Nanobody recognition of a FabA-like domain protein

A tyrosine, flanked by a glycine and an isoleucine, offers its aromatic ring from a strand of the target, a FabA-like domain protein from Bacteroidales. Nearby helices and loops complete the site. All structures and outcomes here come from a predictive model, not from measurement, and real binding may differ.

Target: MTNYDIKSLIPQREPILLVDALVGVEGDMARTQLTVRRDNSFVGDDGLLAEPGLIEHIAQSASAFAGYKAVEAGASEPPVGYIGEVKKFRCFRCPRVGEELQTTVTFGPEVGGVSLLTGETCVGEETLACTQMKIYVAEGSLL

Starting nanobody: QVQLQESGGGLVQAGGSLRLSCAASGNIFSLGSVGWYRQAPGKEREFVAAIFISGSTKYADSVKGRFTISRDNAKNTVYLQMNSLKPEDTAVYYCASVFSPYWGQGTQVTVSS

Computed backbone of the complex, before any changes:
Amino acid sequence: MTNYDIKSLIPQREPILLVDALVGVEGDMARTQLTVRRDNSFVGDDGLLAEPGLIEHIAQSASAFAGYKAVEAGASEPPVGYIGEVKKFRCFRCPRVGEELQTTVTFGPEVGGVSLLTGETCVGEETLACTQMKIYVAEGSLL
Amino acid sequence: QVQLQESGGGLVQAGGSLRLSCAASGNIFSLGSVGWYRQAPGKEREFVAAIFISGSTKYADSVKGRFTISRDNAKNTVYLQMNSLKPEDTAVYYCASVFSPYWGQGTQVTVSS
């Protein structure tokens, strides 16, 4: 488990904060946790976190990993910039209020300043959603 | 380092309008999800509005019906159109992307009564 408060890793706040914790980091992989609440953005009257909420949850999980890397590198010199583009999103089912999401994000190799992140959201051993996200790693950027 | 840069702030009379811009520096293809936040003197930073990767939007109750967030993908820019401005909207406004976890300088909005 990491010791960082999620609010120190990402800029999102309620009502759009959709990650409870960054629970583990190993190499280019990170795991986050979210327990779905009635008051989360994208939770409808049916008690389900809609697909846009799952996409945002995975994106915020990636941001938390990037924030973790920046803090570990001393905060004064962030290592990368990012661009989020959602590709190949699949939702097998939407989670219900009360379910605990475990999301794994894995940064792929950087090629030409671009990395393909993969994300997978599970409840227990059941996979609920997976996606790819295209990110820009700013090695060739002035800013 | 990719940074988001806020612009478009200024002094306006109550009832007036301003449009804020949030643009990424550098060579970027997409901003992802972008949120606008504001901080008045002596207060904590608060959520104002967001546009998500999906295109869905969310607004704080205090600004619903008055503010509109939008995105121009061709310009890689997010806008906050602020109408019917009130003195309590006076604050420094910040934008933040999911993939840019640092706060910029912000843009000052001052609404005179």
């Amino acid at each position: 488990m990491t010791n960082y408060d999620i609010k120190s890793l990402i800029p999102q706040r309620e009502p759009i904060l959709l990650v409870d914790a960054l629970v583990g980091v190993e190499g280019d992989m990170a795991r986050t946790q979210l327990t779905v609440r009635r008051d989360n953005s994208f939770v409808g009257d049916d008690g389900l976190l809609a697909e846009p909420g799952l996409i945002e949850h995975i994106a915020q999980s990636a941001s938390a990993f990037a924030g973790y890397k920046a803090v570990e590198a001393g905060a004064s010199e962030p290592p990368v910039g990012y661009i989020g583009e959602v590709k190949k999103f699949r939702c097998f089912r939407c989670p219900r209020v009360g379910e605990e999401l475990q999301t794994t994000v894995t940064f792929g190799p950087e090629v030409g300043g671009v990395s393909l992140l993969t994300g997978e959201t599970c409840v227990g051993e059941e996979t609920l959603a997976c996606t790819q996200m295209k990110i820009y790693v700013a090695e060739g950027s002035l800013l | 380092q990719v940074q988001l840069q806020e612009s478009g702030g200024g002094l306006v009379q109550a009832g007036g309008s301003l449009r804020l811009s949030c643009a990424a520096s550098g060579n970027i293809f997409s901003l992802g999800s972008v949120g606008w936040y504001r901080q008045a003197p002596g207060k904590e930073r608060e959520f104002v509005a967001a546009i998500f990767i999906s295109g869905s939007t969310k607004y704080a109750d205090s600004v619903k019906g008055r503010f509109t967030i939008s995105r121009d993908n061709a310009k890689n820019t997010v806008y906050l159109q602020m109408n019917s401005l009130k003195p309590e909207d006076t604050a420094v406004y910040y934008c933040a992307s999911v993939f840019s976890p640092y706060w910029g300088q912000g843009t000052q909005v001052t609404v005179s009564s």

Numbering runs sequentially along each chain, not by an antibody scheme. Mutations always belong to the binder, and each round modifies the working design, the best so far.

Round 1. By the model's reckoning, the p.Ser30Met/p.Tyr102Leu variant binds about as well as the starting design. In CDR1, Ser30 hydrogen-bonds to the backbone of target Gly84, whereas methionine only grazes Tyr82 and Ile83. In CDR3, leucine keeps target Pro78 and trades Ala70 for Glu77. The pose shifts without net benefit, and neither mutation is kept.

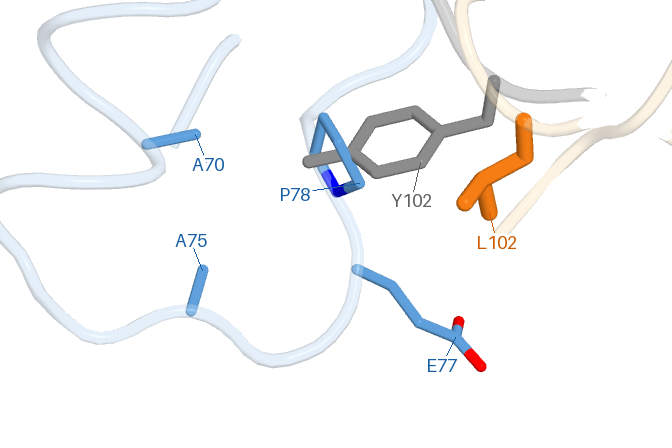
The p.Tyr102Leu site, with the old side chain in gray, the new in orange and target Ala70, Ala75, Glu77 and Pro78 in blue. The close-ups each come from a single predicted structure, whose polar contacts are dashed; the description keeps to bonds found in a majority of the models.

Round 2. With p.Val98Asp/p.Phe99Met in CDR3, the binder is predicted to outperform the working design. Val98 lies against target Ala59 and Gln60; aspartate instead hydrogen-bonds to Gln12 and meets Ile83, despite the like charge of nearby Glu56. Methionine retains phenylalanine's contacts with target Ile83 and Ile135, reaches Ala66, Gly81 and Phe107, and takes over the backbone hydrogen bond to Ser63. Binder Gly32 also pairs with the backbone of target Ile83. Both mutations carry forward, their shares of the gain unresolved.

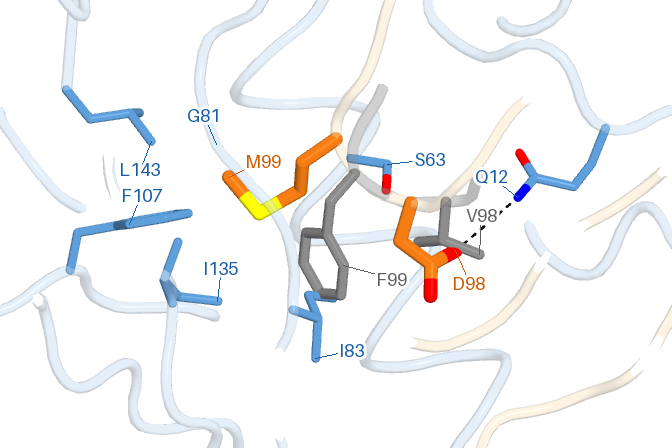
The p.Val98Asp/p.Phe99Met sites with target Gln12, Ser63, Gly81, Ile83, Phe107, Ile135 and Leu143.

Round 3. After p.Asp98Pro, the modelled binder holds the target far more loosely than the working design does, and no reliable placement emerges. Proline cannot reproduce aspartate's side-chain hydrogen bond to target Gln12, and its ring may force CDR3 into an unsuitable shape. Aspartate stays.

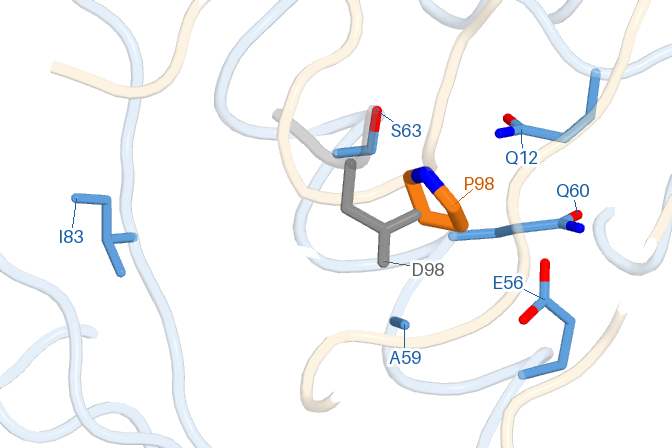
The p.Asp98Pro site with target Gln12, Glu56, Ala59, Gln60, Ser63 and Ile83.

Round 4. After p.Val34Met/p.Asp98Thr/p.Phe99 restored by p.Met99Phe, binding is predicted to loosen. Position 34 in CDR1 makes no lasting target contact either way. Threonine gives up target Gln12 and Ile83 for Ala59 and a backbone hydrogen bond to Ser63, while phenylalanine fills much the same space as methionine. The lost Gln12 bond may matter, but no mutation is isolated, and all are dropped.

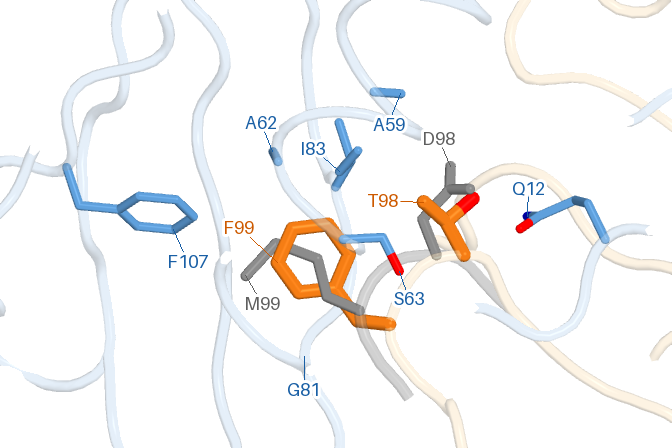
The p.Asp98Thr/p.Met99Phe sites with target Gln12, Ala59, Ala62, Ser63, Gly81, Ile83 and Phe107.

Round 5. The model rates the p.Ile53Val variant a weaker binder than the working design. This CDR2 isoleucine spans target Ile83, Glu85 and Val86; valine, one carbon shorter, keeps only Val86. Reach along the strand appears to count, and isoleucine remains.

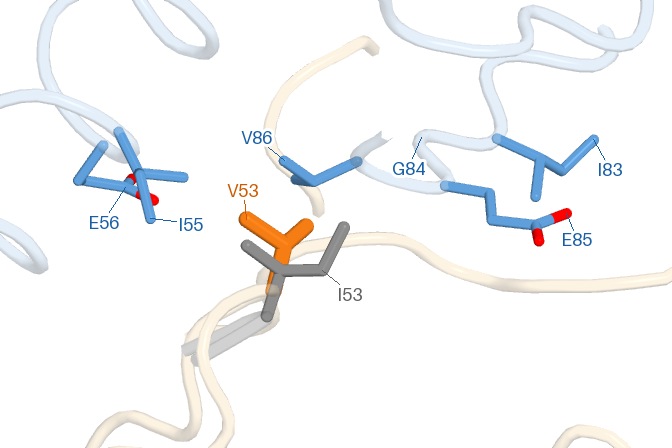
The p.Ile53Val site with target Ile55, Glu56, Ile83, Gly84, Glu85 and Val86.

Round 6. Carrying p.Phe52Val in CDR2, the binder is computed to surpass the working design. Valine touches the same target residues as phenylalanine: Ile16, Phe42 and Glu56. Framework Tyr37 gains target Pro11 and Gln12, although binder Gly32 and Ser33 lose hydrogen bonds. The ring seems dispensable, and a smaller residue may let the nanobody settle differently. Valine joins the working design.

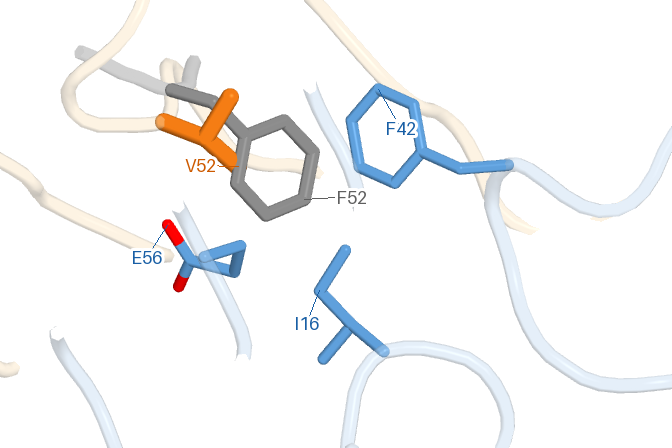
The p.Phe52Val site with target Ile16, Phe42 and Glu56.

Round 7. After p.Met99Phe alone, the predicted grip on the target is looser than the working design's. The ring preserves most of methionine's packing but loses target Tyr82 and the backbone hydrogen bond to Ser63. A flexible, unbranched chain probably fits better between helix and strand, and methionine is retained.

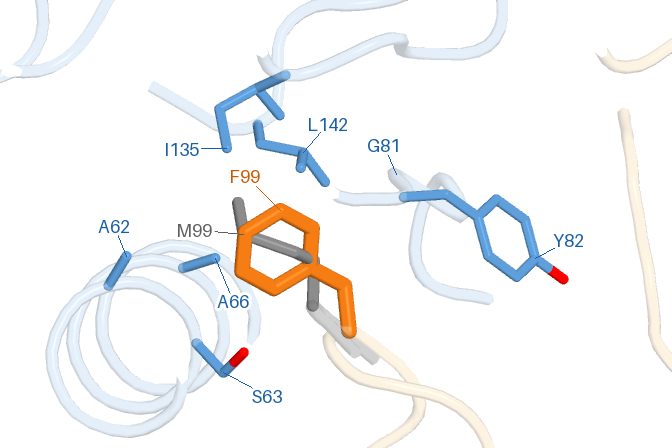
The p.Met99Phe site with target Ala62, Ser63, Ala66, Gly81, Tyr82, Ile135 and Leu142.

Round 8. After p.Val52Lys/p.Asp98Ser/p.Met99Trp, binding is expected to be far looser, and the model cannot place the nanobody with confidence. Lysine brings charge to a position facing target Ile16 and Phe42, serine shortens the residue beside Ile83, and tryptophan may overfill methionine's pocket. Any of these could be responsible; none is kept.

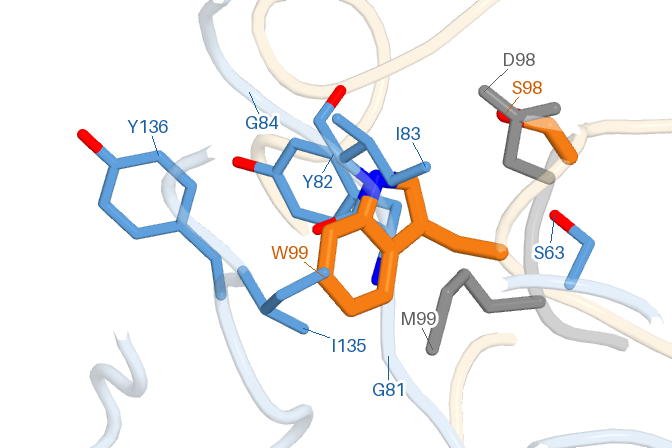
The p.Asp98Ser/p.Met99Trp sites, laid onto the earlier pose, with target Ser63, Gly81, Tyr82, Ile83, Gly84, Ile135 and Tyr136.

Round 9. By the model's estimate, the p.Val52Pro/p.Ser56Asp/p.Ser100Met variant is a far stronger binder than the working design. In CDR2, proline keeps only target Phe42, and aspartate abandons serine's contact with that ring. In CDR3, Ser100 merely brushes target Pro11, whereas methionine rests against Tyr82. Binder Phe29 gains a backbone hydrogen bond to target Tyr82, and Gly32 pairs with Ile83 again. Firmer engagement of this strand plausibly explains the gain, and all three mutations carry forward together.

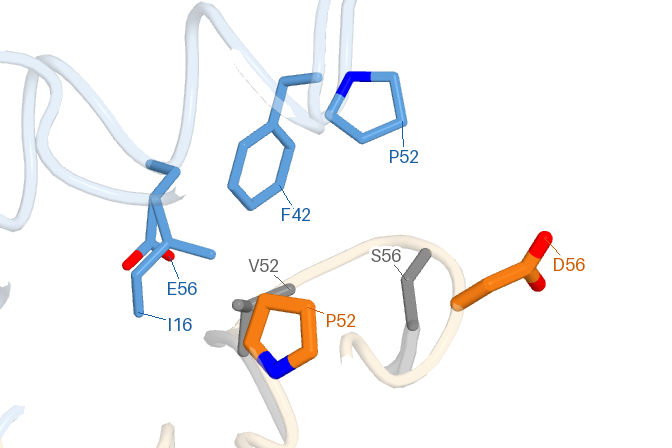
The p.Val52Pro/p.Ser56Asp sites with target Ile16, Phe42, Pro52 and Glu56.

Round 10. With p.Ile28Tyr/p.Tyr102Glu, the binder is predicted to underperform the working design. Tyrosine in CDR1 keeps target Tyr82 and adds Ala138. Glutamate keeps target Pro78 but loses Ala70, and an acid may suit this nonpolar patch poorly, with Glu77 nearby. Binder Gly32 also loses its backbone pairing. Both mutations are discarded.

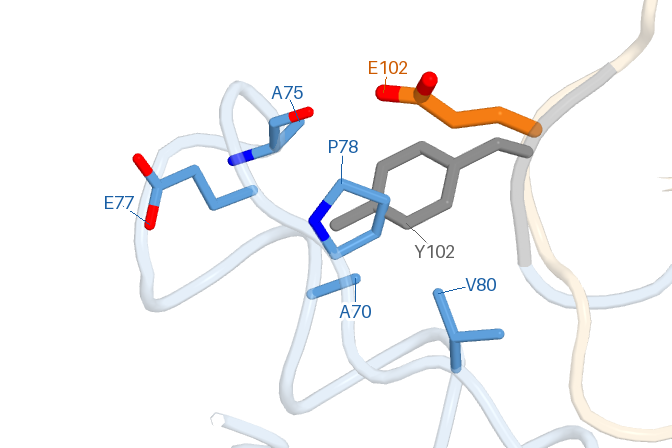
The p.Tyr102Glu site with target Ala70, Ala75, Glu77, Pro78 and Val80.

Round 11. After p.Ser30Glu/p.Asp98Glu, the computed hold on the target is looser than the working design's. Position 30 only skims target Tyr82 and Gly84 in either form. Glutamate at 98 remains near the negative charge of target Glu56 while losing the Gln12 hydrogen bond and the packing against Ser63 and Ile83. This suggests that aspartate's length matters beyond its charge, and the working design stands.

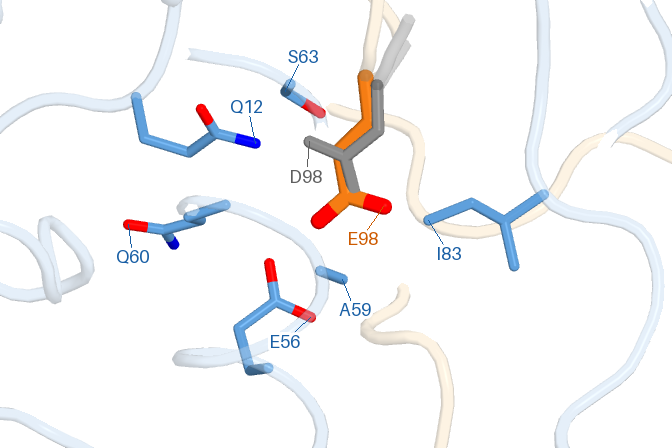
The p.Asp98Glu site with target Gln12, Glu56, Ala59, Gln60, Ser63 and Ile83.

Round 12. After p.Ile28Val/p.Phe29Tyr/p.Met100Trp, predicted binding is far looser. The CDR1 replacements preserve their contacts with target Tyr82 and Tyr136, but tryptophan only glances off Gly81 and Tyr82, where methionine sits against the tyrosine. Binder Gly32 loses its pairing with target Ile83. Bulk at 100 may disturb the strand contact, though these differences hardly explain so large a fall. The set is dropped.

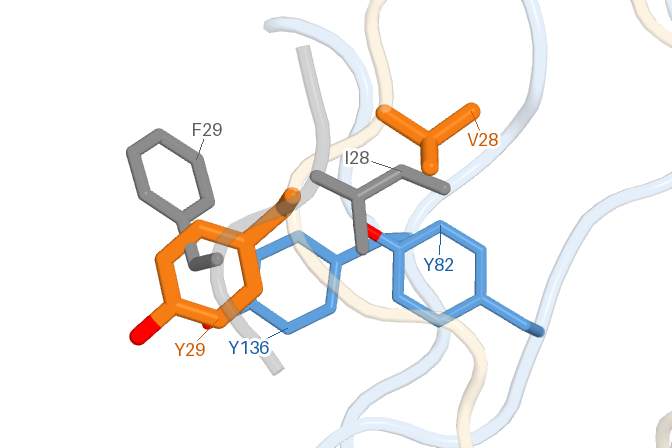
The p.Ile28Val/p.Phe29Tyr sites with target Tyr82 and Tyr136.

Round 13. The model judges the p.Ile53Val/p.Lys58His/p.Tyr102Trp variant a far weaker binder than the working design. Valine loses isoleucine's firm packing on target Ile55 and Ile83, and histidine in CDR2 lacks lysine's hydrogen bond to the Ser41 backbone. Tryptophan adds target Glu77 and Pro79, yet binder Phe29, Gly32 and Met99 all lose backbone hydrogen bonds to the strand. The extra packing apparently cannot offset these losses, and nothing is retained.

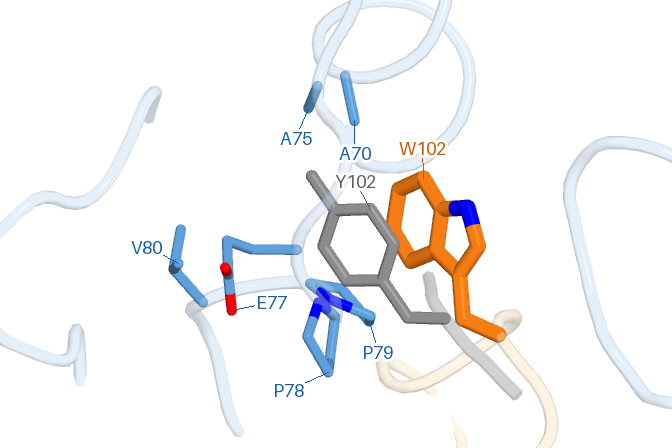
The p.Tyr102Trp site with target Ala70, Ala75, Glu77, Pro78, Pro79 and Val80.

Round 14. Given p.Phe29Trp/p.Gly32Arg/p.Pro101Leu, the modelled binder falls short of the working design. Tryptophan keeps phenylalanine's contacts and adds target Val114. Arginine touches target Gly84 but forfeits glycine's backbone pairing with Ile83, perhaps because a side chain hinders close approach. Leucine in CDR3 leaves target Ala66 and Ala70 for Leu9 and Gly67, and framework Arg45 nears the like-charged target Arg13. All three are set aside.

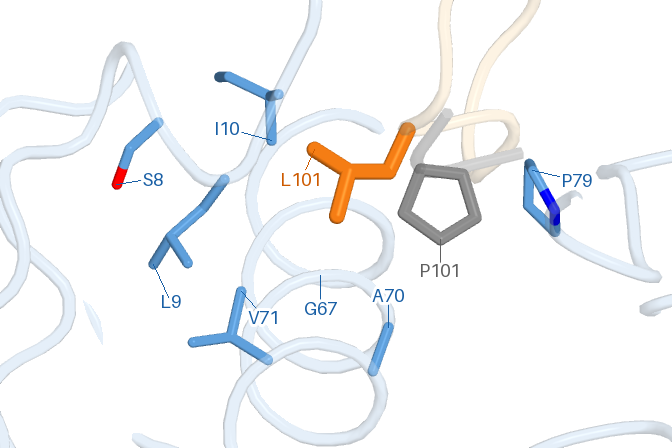
The p.Pro101Leu site with target Ser8, Leu9, Ile10, Gly67, Ala70, Val71 and Pro79.

Round 15. After p.Phe29Tyr/p.Met99Lys, the binder is predicted to hold on far more loosely than the working design, with no dependable pose. Lysine would put a charge where methionine lies among target Ala62, Ala66, Ile83 and Phe107, a probable cost. Tyrosine at 29 also appears in the large decline of round 12, so it may contribute. Neither is adopted.

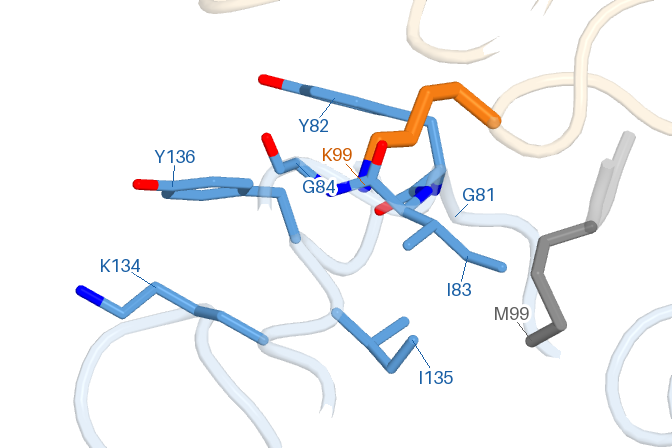
The p.Met99Lys site, laid onto the earlier pose, with target Gly81, Tyr82, Ile83, Gly84, Lys134, Ile135 and Tyr136.

Round 16. After p.Asp56Ser/p.Met99Phe, the model expects looser binding. Serine regains only a faint touch on target Phe42, where aspartate has no lasting contact. Phenylalanine packs broadly but lacks the backbone hydrogen bonds that Met99 makes to target Ser63 and Gly81, echoing round 7, and binder Phe29 loses Tyr82 and Tyr136. The working design is unchanged.

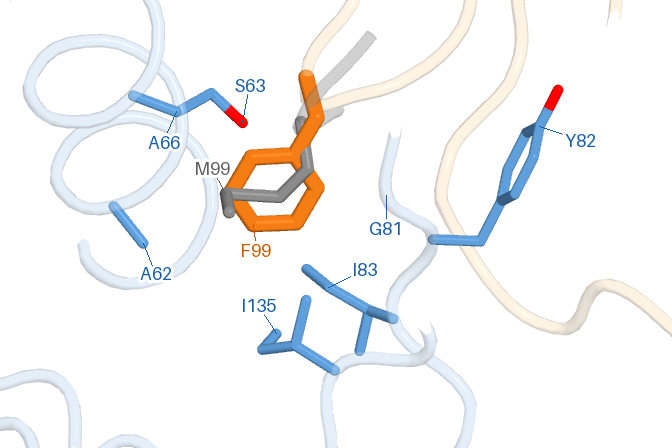
The p.Met99Phe site with target Ala62, Ser63, Ala66, Gly81, Tyr82, Ile83 and Ile135.

The best design is that of round 9, predicted to bind far better than the start and with a confidently modelled interface. It carries p.Phe52Pro/p.Ser56Asp/p.Val98Asp/p.Phe99Met/p.Ser100Met.

Final nanobody: QVQLQESGGGLVQAGGSLRLSCAASGNIFSLGSVGWYRQAPGKEREFVAAIPISGDTKYADSVKGRFTISRDNAKNTVYLQMNSLKPEDTAVYYCASDMMPYWGQGTQVTVSS

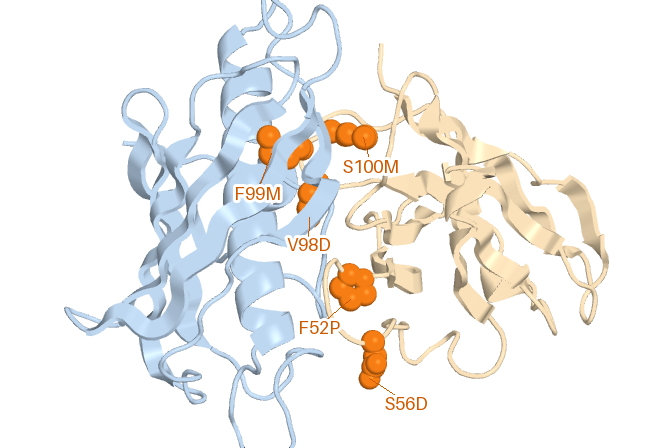
The whole final complex, with the target in pale blue, the binder in pale orange and side chains that differ from the start as orange spheres.

The predictions favor a binder that follows the target strand from Gly81 to Ile83, making backbone hydrogen bonds through Phe29, Gly32 and Met99 and resting Ile28, Leu31 and Met100 against target Tyr82. Position 99 wants a flexible, nonpolar chain between helix and strand, and position 98 a short acid able to reach target Gln12. In CDR2, the preference is for a compact nonpolar residue at 52, isoleucine's reach at 53 and a hydrogen-bond donor such as lysine at 58. Binder Pro101 and Tyr102 cover target Ala66, Ala70 and Pro78, while framework Tyr37, Phe47 and Trp103 meet the target loop from Pro11 to Ile16.

The clearest things to avoid, each tested alone, are proline at 98, phenylalanine at 99, valine at 53 and the original phenylalanine at 52. Lysine at 52 or 99, tryptophan at 99 or 100 and arginine at 32 are suspect only from combined mutations. Added side-chain packing is not favored when it comes at the expense of backbone pairing with the strand.